User: The target is a serine/threonine protein phosphatase from Arthrobacter.

Target sequence: MVTPLPAQNTFDHLRSSDGEHVGYINLTQDGRFVPFDLLHRQRAEPMDLDEAENLLDELGLRMFTEDWWLIRDGQQEKVLICEIRRDSISVARAMPGTIAKSVDLTETIDLPLPTDRLVQTGQSA

Starting nanobody, numbered sequentially along its chain: QVQLVESGGALVQPGGSLRLSCAASGFTYPIVFARWYRQAPGKEREWVAGMYDLIDKISYEDSVKGRFTISRDDARNTVYLQMNSLKPEDTAVYYCNVYAGRSYWGQGTQVTVSS

Co-folded model of the target and the binder:
Amino acid sequence: MVTPLPAQNTFDHLRSSDGEHVGYINLTQDGRFVPFDLLHRQRAEPMDLDEAENLLDELGLRMFTEDWWLIRDGQQEKVLICEIRRDSISVARAMPGTIAKSVDLTETIDLPLPTDRLVQTGQSA
Amino acid sequence: QVQLVESGGALVQPGGSLRLSCAASGFTYPIVFARWYRQAPGKEREWVAGMYDLIDKISYEDSVKGRFTISRDDARNTVYLQMNSLKPEDTAVYYCNVYAGRSYWGQGTQVTVSS
């Protein structure tokens, strides 16, 4: 089951090195901060602001280079992330036998965020 | 260039008042919250007050409640700390902290309350 970003008190976080949007931070009622990545996944328990910022800066945009599998018709299909928008994500099938990051752009699939249809290597879905 | 510049720190007698200012410039992302911290010599920096505009929440550390007021002037992009009924234990360097896509800190302004 996926949980949406908290609707209140959630702010964009921009990476200090280049200003790229790398995630979100939620301010809790007791003054702590919860980091969420671009896929809206909670990445740690509530923490201090600088810790949440550092965590998201370290995560950065690595999801674009990591392996993902789309759960589709009871199967897992290897995909690459093409684009992440605030409330959706576009993925495409990874083309075997091609140089890295080759995708079939005519077969992109858009998913709402958050989603439980994308899984990573070495983890149970 | 992003800058936060605190001003208004001074030497005052107990019971006096000061208004600290934190002027923000060069920000291209909106400021979503602002906080004041202070650090006395030999002590850790401590939170004093916070203004969380998107949630309409203002909160204060217990020892300053009723004496200090955080406020903001959006037209001047400036955050204030009005400090009344000052006590010697309020002596510290006061720092402005804002979040606008990431957190930023000012250089600090010295407040000295001398008996």
């Amino acid at each position: 089951m996926v949980t949406p970003l908290p609707a209140q008190n959630t702010f964009d976080h921009l990476r200090s090195s280049d200003g790229e949007h790398v995630g979100y931070i939620n301010l809790t009622q007791d003054g702590r901060f919860v980091p969420f990545d671009l896929l809206h996944r909670q990445r740690a328990e509530p923490m201090d602001l600088d810790e949440a910022e550092n965590l998201l800066d370290e995560l950065g945009l690595r999801m674009f280079t990591e392996d993902w599998w789309l759960i589709r018709d009871g199967q897992q299909e290897k995909v690459l992330i093409c684009e992440i928008r605030r409330d959706s994500i576009s993925v495409a099938r990874a083309m075997p036998g091609t140089i890295a990051k080759s995708v079939d752009l005519t077969e992109t699939i858009d998913l709402p965020l958050p989603t439980d249809r994308l899984v990573q290597t070495g983890q149970s879905a | 260039q992003v800058q936060l510049v605190e001003s208004g720190g001074a030497l005052v007698q107990p019971g006096g008042s000061l208004r600290l200012s934190c002027a923000a410039s060069g920000f291209t992302y909106p400021i979503v919250f602002a906080r004041w911290y202070r650090q006395a010599p030999g002590k850790e920096r401590e939170w004093v007050a916070g203004m969380y505009d998107l949630i309409d929440k203002i909160s204060y550390e217990d020892s300053v409640k009723g004496r200090f007021t955080i406020s903001r002037d959006d037209a001047r992009n400036t955050v204030y700390l009005q400090m009344n009924s000052l006590k010697p234990e309020d002596t510290a360097v006061y720092y402005c902290n804002v979040y606008a896509g990431r957190s930023y800190w000012g250089q600090g302004t010295q407040v000295t309350v001398s008996s």

All structures and binding effects here are computed estimates that experiments would have to confirm.

What happens if the binder's tyrosine 29 changes to phenylalanine and its phenylalanine 33 to asparagine?

Reply: This mutant is predicted to bind far worse, with no reliable placement on the target. Originally, binder Tyr29 hydrogen-bonds to target Asp12 and rests against Asp12 and Leu14, while binder Phe33 sits among the target's Phe11, Phe33 and Leu49. Losing the hydroxyl could matter, as could putting a polar amide in that hydrophobic patch. The starting sequence remains the working design.

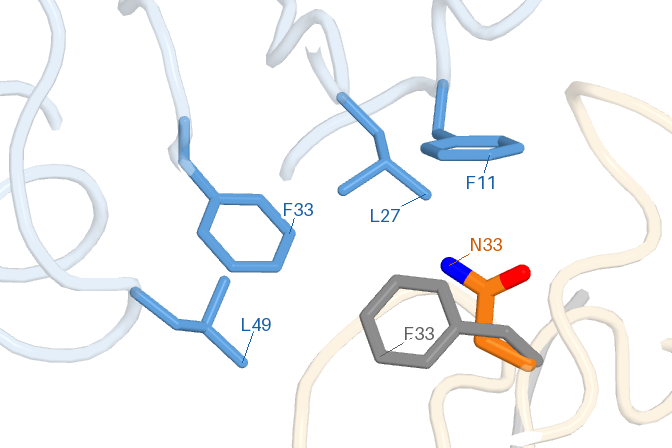
Binder phenylalanine 33 to asparagine, with the old side chain gray, the new one orange, and target Phe11, Leu27, Phe33 and Leu49 blue. Only one of the repeated predictions is pictured each time, with dashes for its possible hydrogen bonds; the discussion ignores those that don't recur across predictions.

User: What about glycine 101 to asparagine, in CDR3?

Reply: The change is expected to enhance affinity, and it enters the working design. Asn101 keeps glycine's backbone hydrogen bonds to target His13 and Leu14, adds a bond to the Asp12 backbone, and lies against Asp12 and Leu14. Elsewhere, binder Arg35 gains contact with target Leu49, while binder Tyr29 loses its hydrogen bond. The side chain probably helps by using surface that glycine leaves uncovered.

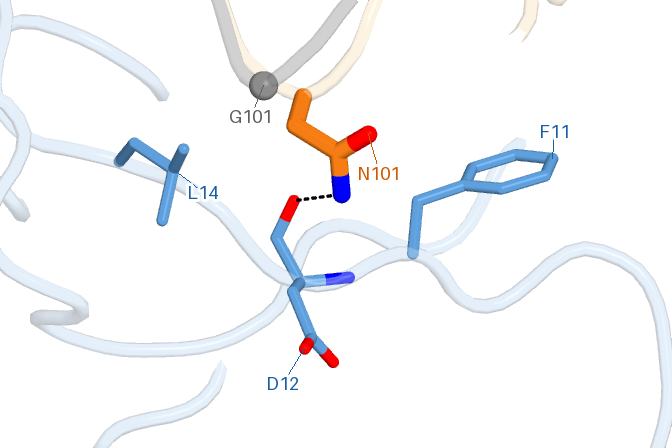
Binder glycine 101 to asparagine, beside target Phe11, Asp12 and Leu14.

User: And serine 103 to histidine?

Reply: By the model, this mutant is much less likely to bind. Ser103, in CDR3, hydrogen-bonds to target Glu53 through both backbone and side chain, whereas histidine yields no dependable complex. A small hydroxyl may fit beside that carboxylate where a ring cannot.

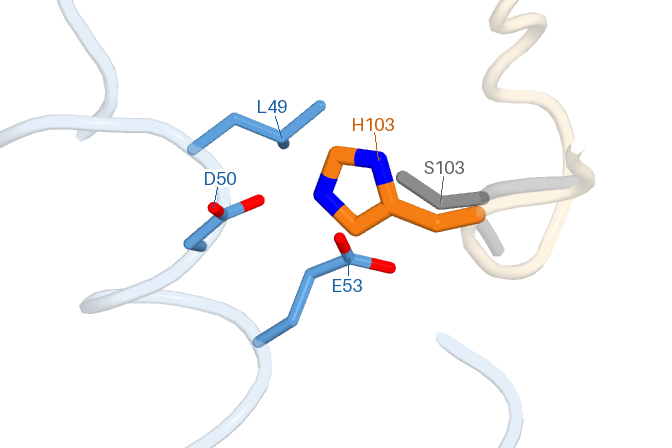
Binder serine 103 to histidine, near target Leu49, Asp50 and Glu53.

User: How does tyrosine 99 to glycine fare?

Reply: It is predicted to be severely damaging, leaving the binding geometry uncertain. Tyr99, also in CDR3, hydrogen-bonds to target His13 and leans on Leu49 and Glu53. Glycine has no side chain for either job and may also loosen the loop.

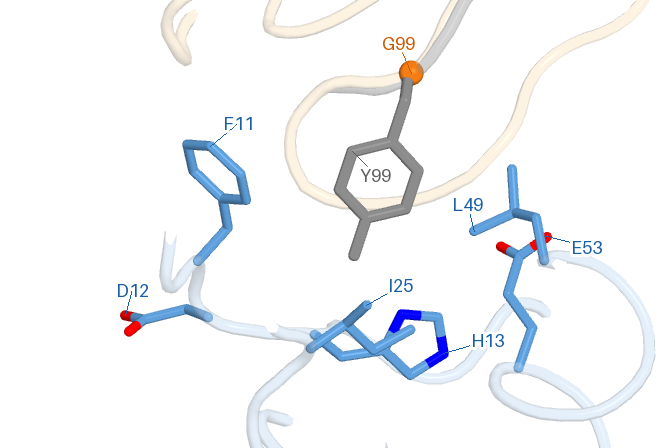
Binder tyrosine 99 to glycine, with target residues including His13, Leu49 and Glu53.

User: What does serine 103 to arginine do?

Reply: A large reduction in affinity is expected, and no convincing bound arrangement emerges. A positive charge might seem suited to target Glu53, but as with histidine, the extra bulk probably disrupts serine's close hydrogen bonding. Ser103 stays.

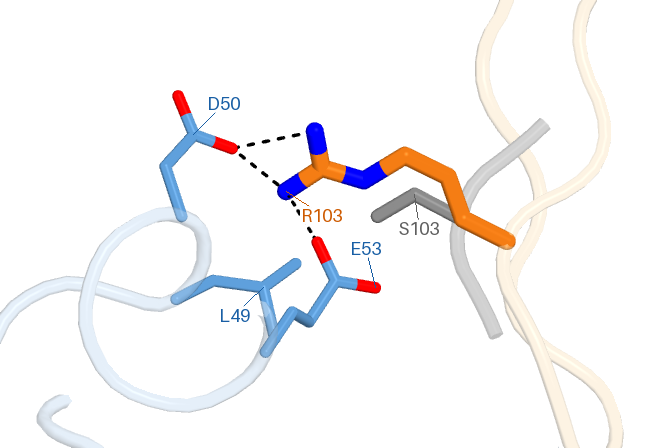
Binder serine 103 to arginine, near target Leu49, Asp50 and Glu53.

User: And tyrosine 99 to valine?

Reply: This mutant is predicted to bind far worse and cannot be placed reliably. Valine is hydrophobic, but it cannot replace the side-chain hydrogen bond to target His13 and is probably too short to span Leu49 and Glu53. Together with the glycine mutant, this suggests that tyrosine's reach matters.

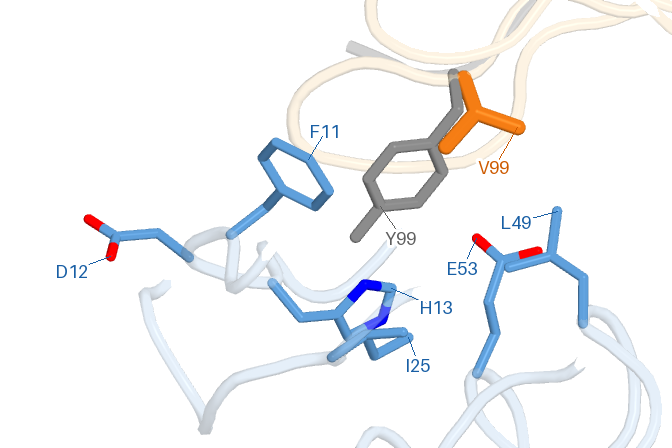
Binder tyrosine 99 to valine, with target residues including His13, Leu49 and Glu53.

User: What about arginine 35 to tyrosine, in CDR1?

Reply: The change is expected to reduce affinity. Tyrosine touches target Leu49 as arginine does, and binder Lys57 even gains a hydrogen bond to the target's Asp30 backbone, so the contacts do not explain the drop. Losing positive charge near target Asp48 is one possible cause.

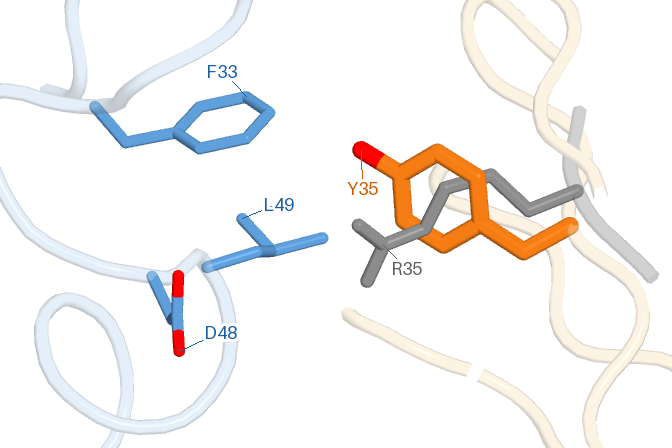
Binder arginine 35 to tyrosine, beside target Phe33, Asp48 and Leu49.

User: And arginine 35 to tryptophan?

Reply: Tryptophan is predicted to be very damaging. Arginine lies against target Leu49, but this mutant has no trustworthy pose to compare. The broad, neutral ring may crowd the site as well as removing the charge.

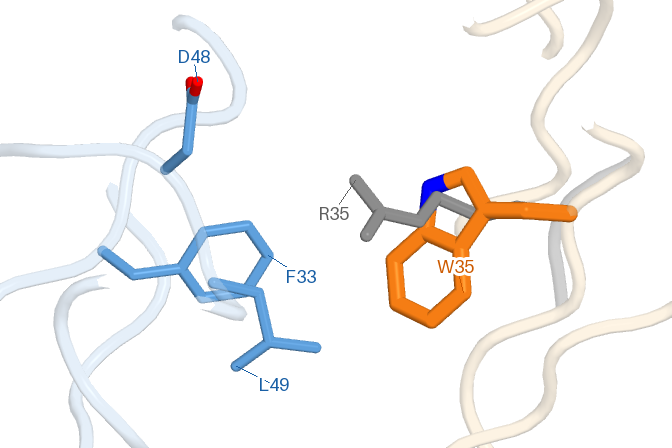
Binder arginine 35 to tryptophan, beside target Phe33, Asp48 and Leu49.

User: How about arginine 35 to histidine?

Reply: Binding is much less likely, by the model, which again settles on no clear complex. Histidine is shorter and mostly uncharged, so it may neither reach target Leu49 nor complement the nearby acids. All three replacements point toward a long, positive side chain, and the working design keeps Arg35.

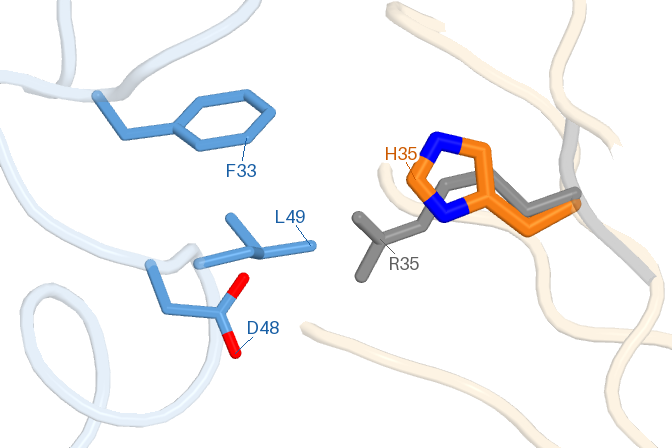
Binder arginine 35 to histidine, beside target Phe33, Asp48 and Leu49.

User: What if tyrosine 29 changes to serine and isoleucine 55 to phenylalanine?

Reply: The pair is expected to reduce affinity sharply, with no well-defined docking. In the working design, Tyr29 in CDR1 touches target Leu14, and Ile55 in CDR2 meets target Leu27 and Gln29. Serine may give up packing while phenylalanine may fit poorly, but their effects cannot be separated.

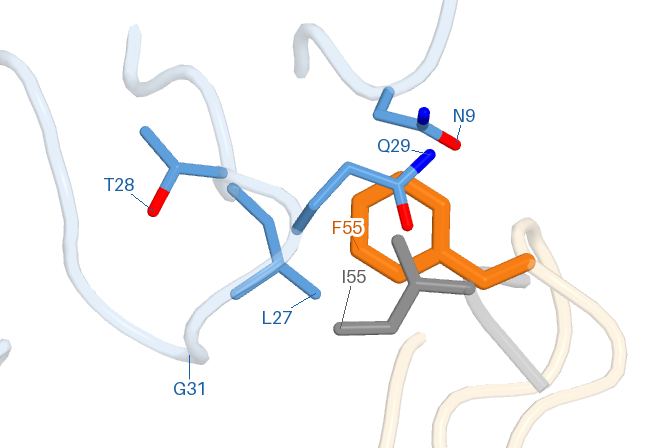
Binder isoleucine 55 to phenylalanine, with target residues including Leu27 and Gln29.

User: What about asparagine 97 to lysine with asparagine 101 to tyrosine?

Reply: This mutant is predicted to bind better and becomes the working design. In CDR3, Asn97 only grazes target Leu49, whereas Lys97 forms salt bridges with Asp50 and Glu53. Tyr101 gives up the hydrogen bonds to target Asp12 and His13, keeps the backbone pairing with Leu14, and lays its ring against Phe11 and Leu14.

Binder Arg35 also gains a salt bridge to target Asp48, and framework Tyr37 a hydrogen bond to target Asp50, though binder Tyr52 leaves target Leu27. Both charge pairing and aromatic packing plausibly contribute, and neither change can take sole credit.

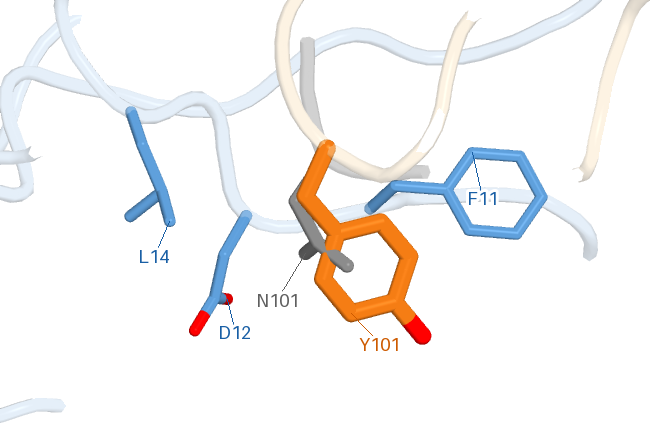
Binder asparagine 101 to tyrosine, beside target Phe11, Asp12 and Leu14.

User: And valine 32 to leucine, in CDR1?

Reply: It is predicted to be advantageous and is carried forward. Both residues contact target Phe11, but the longer leucine may fit the ring more snugly. Meanwhile, binder Tyr101 picks up contact with target Asp12, and binder Phe33 loses contact with target Leu49.

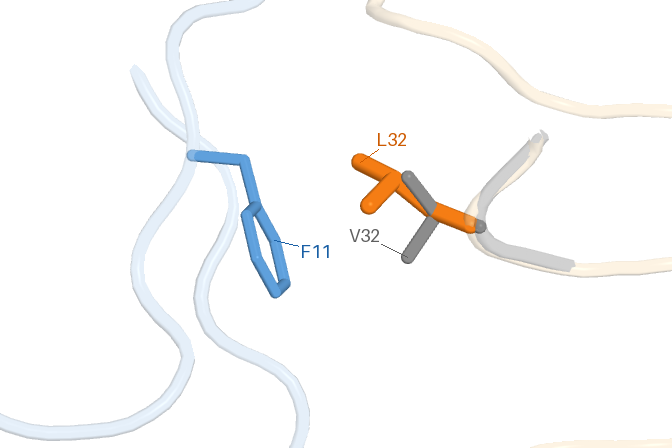
Binder valine 32 to leucine, beside target Phe11.

User: What follows from leucine 32 to proline plus tyrosine 101 to glycine?

Reply: The mutant is predicted to bind far worse. Pro32 has no consistent target contact, and Gly101 retains only the backbone bond to target Leu14. Both positions therefore let go of target Phe11, which may account for the loss.

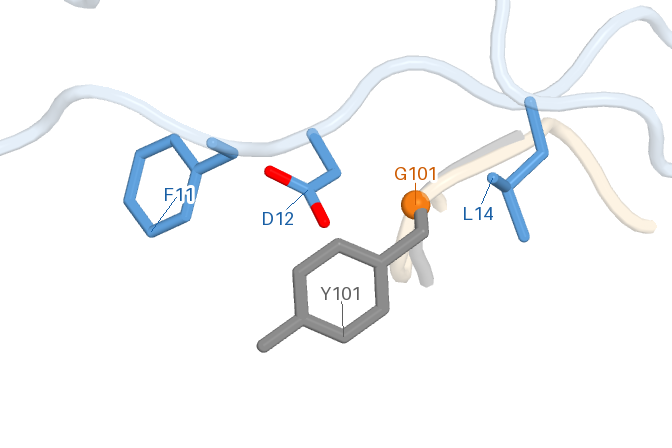
Binder tyrosine 101 to glycine, beside target Phe11, Asp12 and Leu14.

User: And leucine 32 to isoleucine plus tyrosine 101 to glycine?

Reply: This combination is also expected to reduce affinity greatly. Ile32 still touches target Phe11, but Gly101 again lacks tyrosine's packing against Phe11, Asp12 and Leu14. Regained contacts from binder Phe33 and Tyr99 do not compensate. The missing ring is the likely shared cause, although neither mutant isolates it. Leu32 and Tyr101 stay.

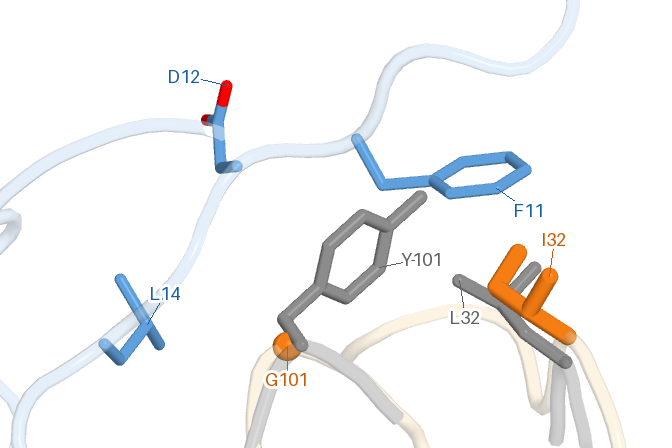
Binder tyrosine 101 to glycine and leucine 32 to isoleucine, with target Phe11, Asp12 and Leu14.

User: How does lysine 57 to histidine fare, in CDR2?

Reply: It is predicted to be tolerated, with no clear gain, so Lys57 remains. Lysine touches target Asp30 and Gly31, while histidine touches only Gly31. That suggests the Asp30 contact contributes little.

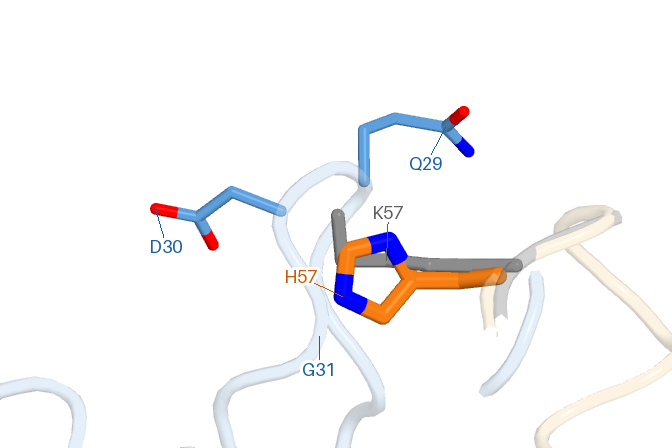
Binder lysine 57 to histidine, near target Gln29, Asp30 and Gly31.

User: What about alanine 100 to serine?

Reply: Predicted binding is about the same, and the working design keeps alanine. Neither residue at this CDR3 position contacts the target consistently, so the added hydroxyl apparently finds no partner there.

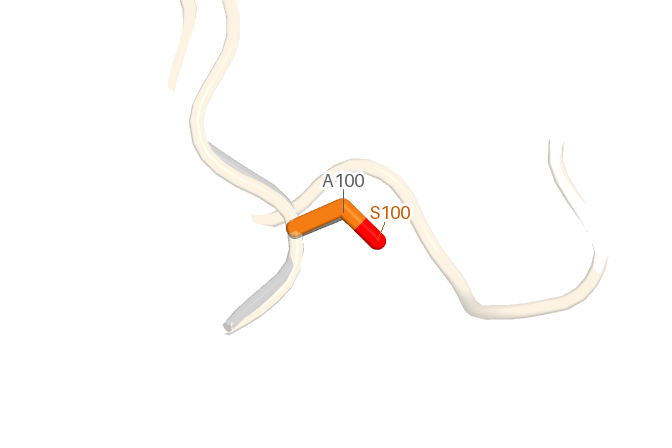
Binder alanine 100 to serine, with no target residue close enough to draw.

User: Which design is best overall?

Reply: It is the one combining valine 32 to leucine, asparagine 97 to lysine and glycine 101 to tyrosine. It is predicted to bind far better than the starting nanobody, with a confidently modelled interface.

Final sequence: QVQLVESGGALVQPGGSLRLSCAASGFTYPILFARWYRQAPGKEREWVAGMYDLIDKISYEDSVKGRFTISRDDARNTVYLQMNSLKPEDTAVYYCKVYAYRSYWGQGTQVTVSS

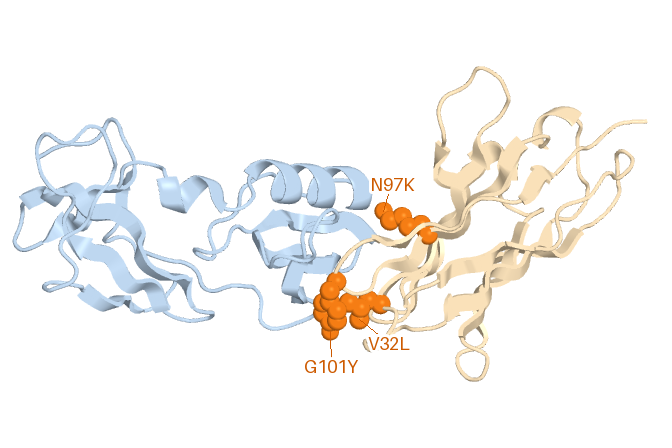
The whole final complex, with the target pale blue, the binder pale orange, and side chains that differ from the start as orange spheres.

User: What does this target want from a binder?

Reply: The predictions favor hydrophobic cover for target Phe11, Leu14, Leu27 and Phe33, supplied by binder Leu32, Phe33 and Tyr101 with support from CDR2. They also favor long, positive side chains at binder positions 35 and 97, facing target Asp48, Asp50 and Glu53. In CDR3, they prefer tyrosine at 99 to reach target His13 and Leu49, a backbone at 101 that pairs with target Leu14, and a small serine at 103 for target Glu53.

Binder positions 57 and 100 appear more forgiving, on one change each. The predictions argue against rings at 35, bulk at 103, small residues at 99, and combinations that strip the aromatic side chain from 29, 33 or 101.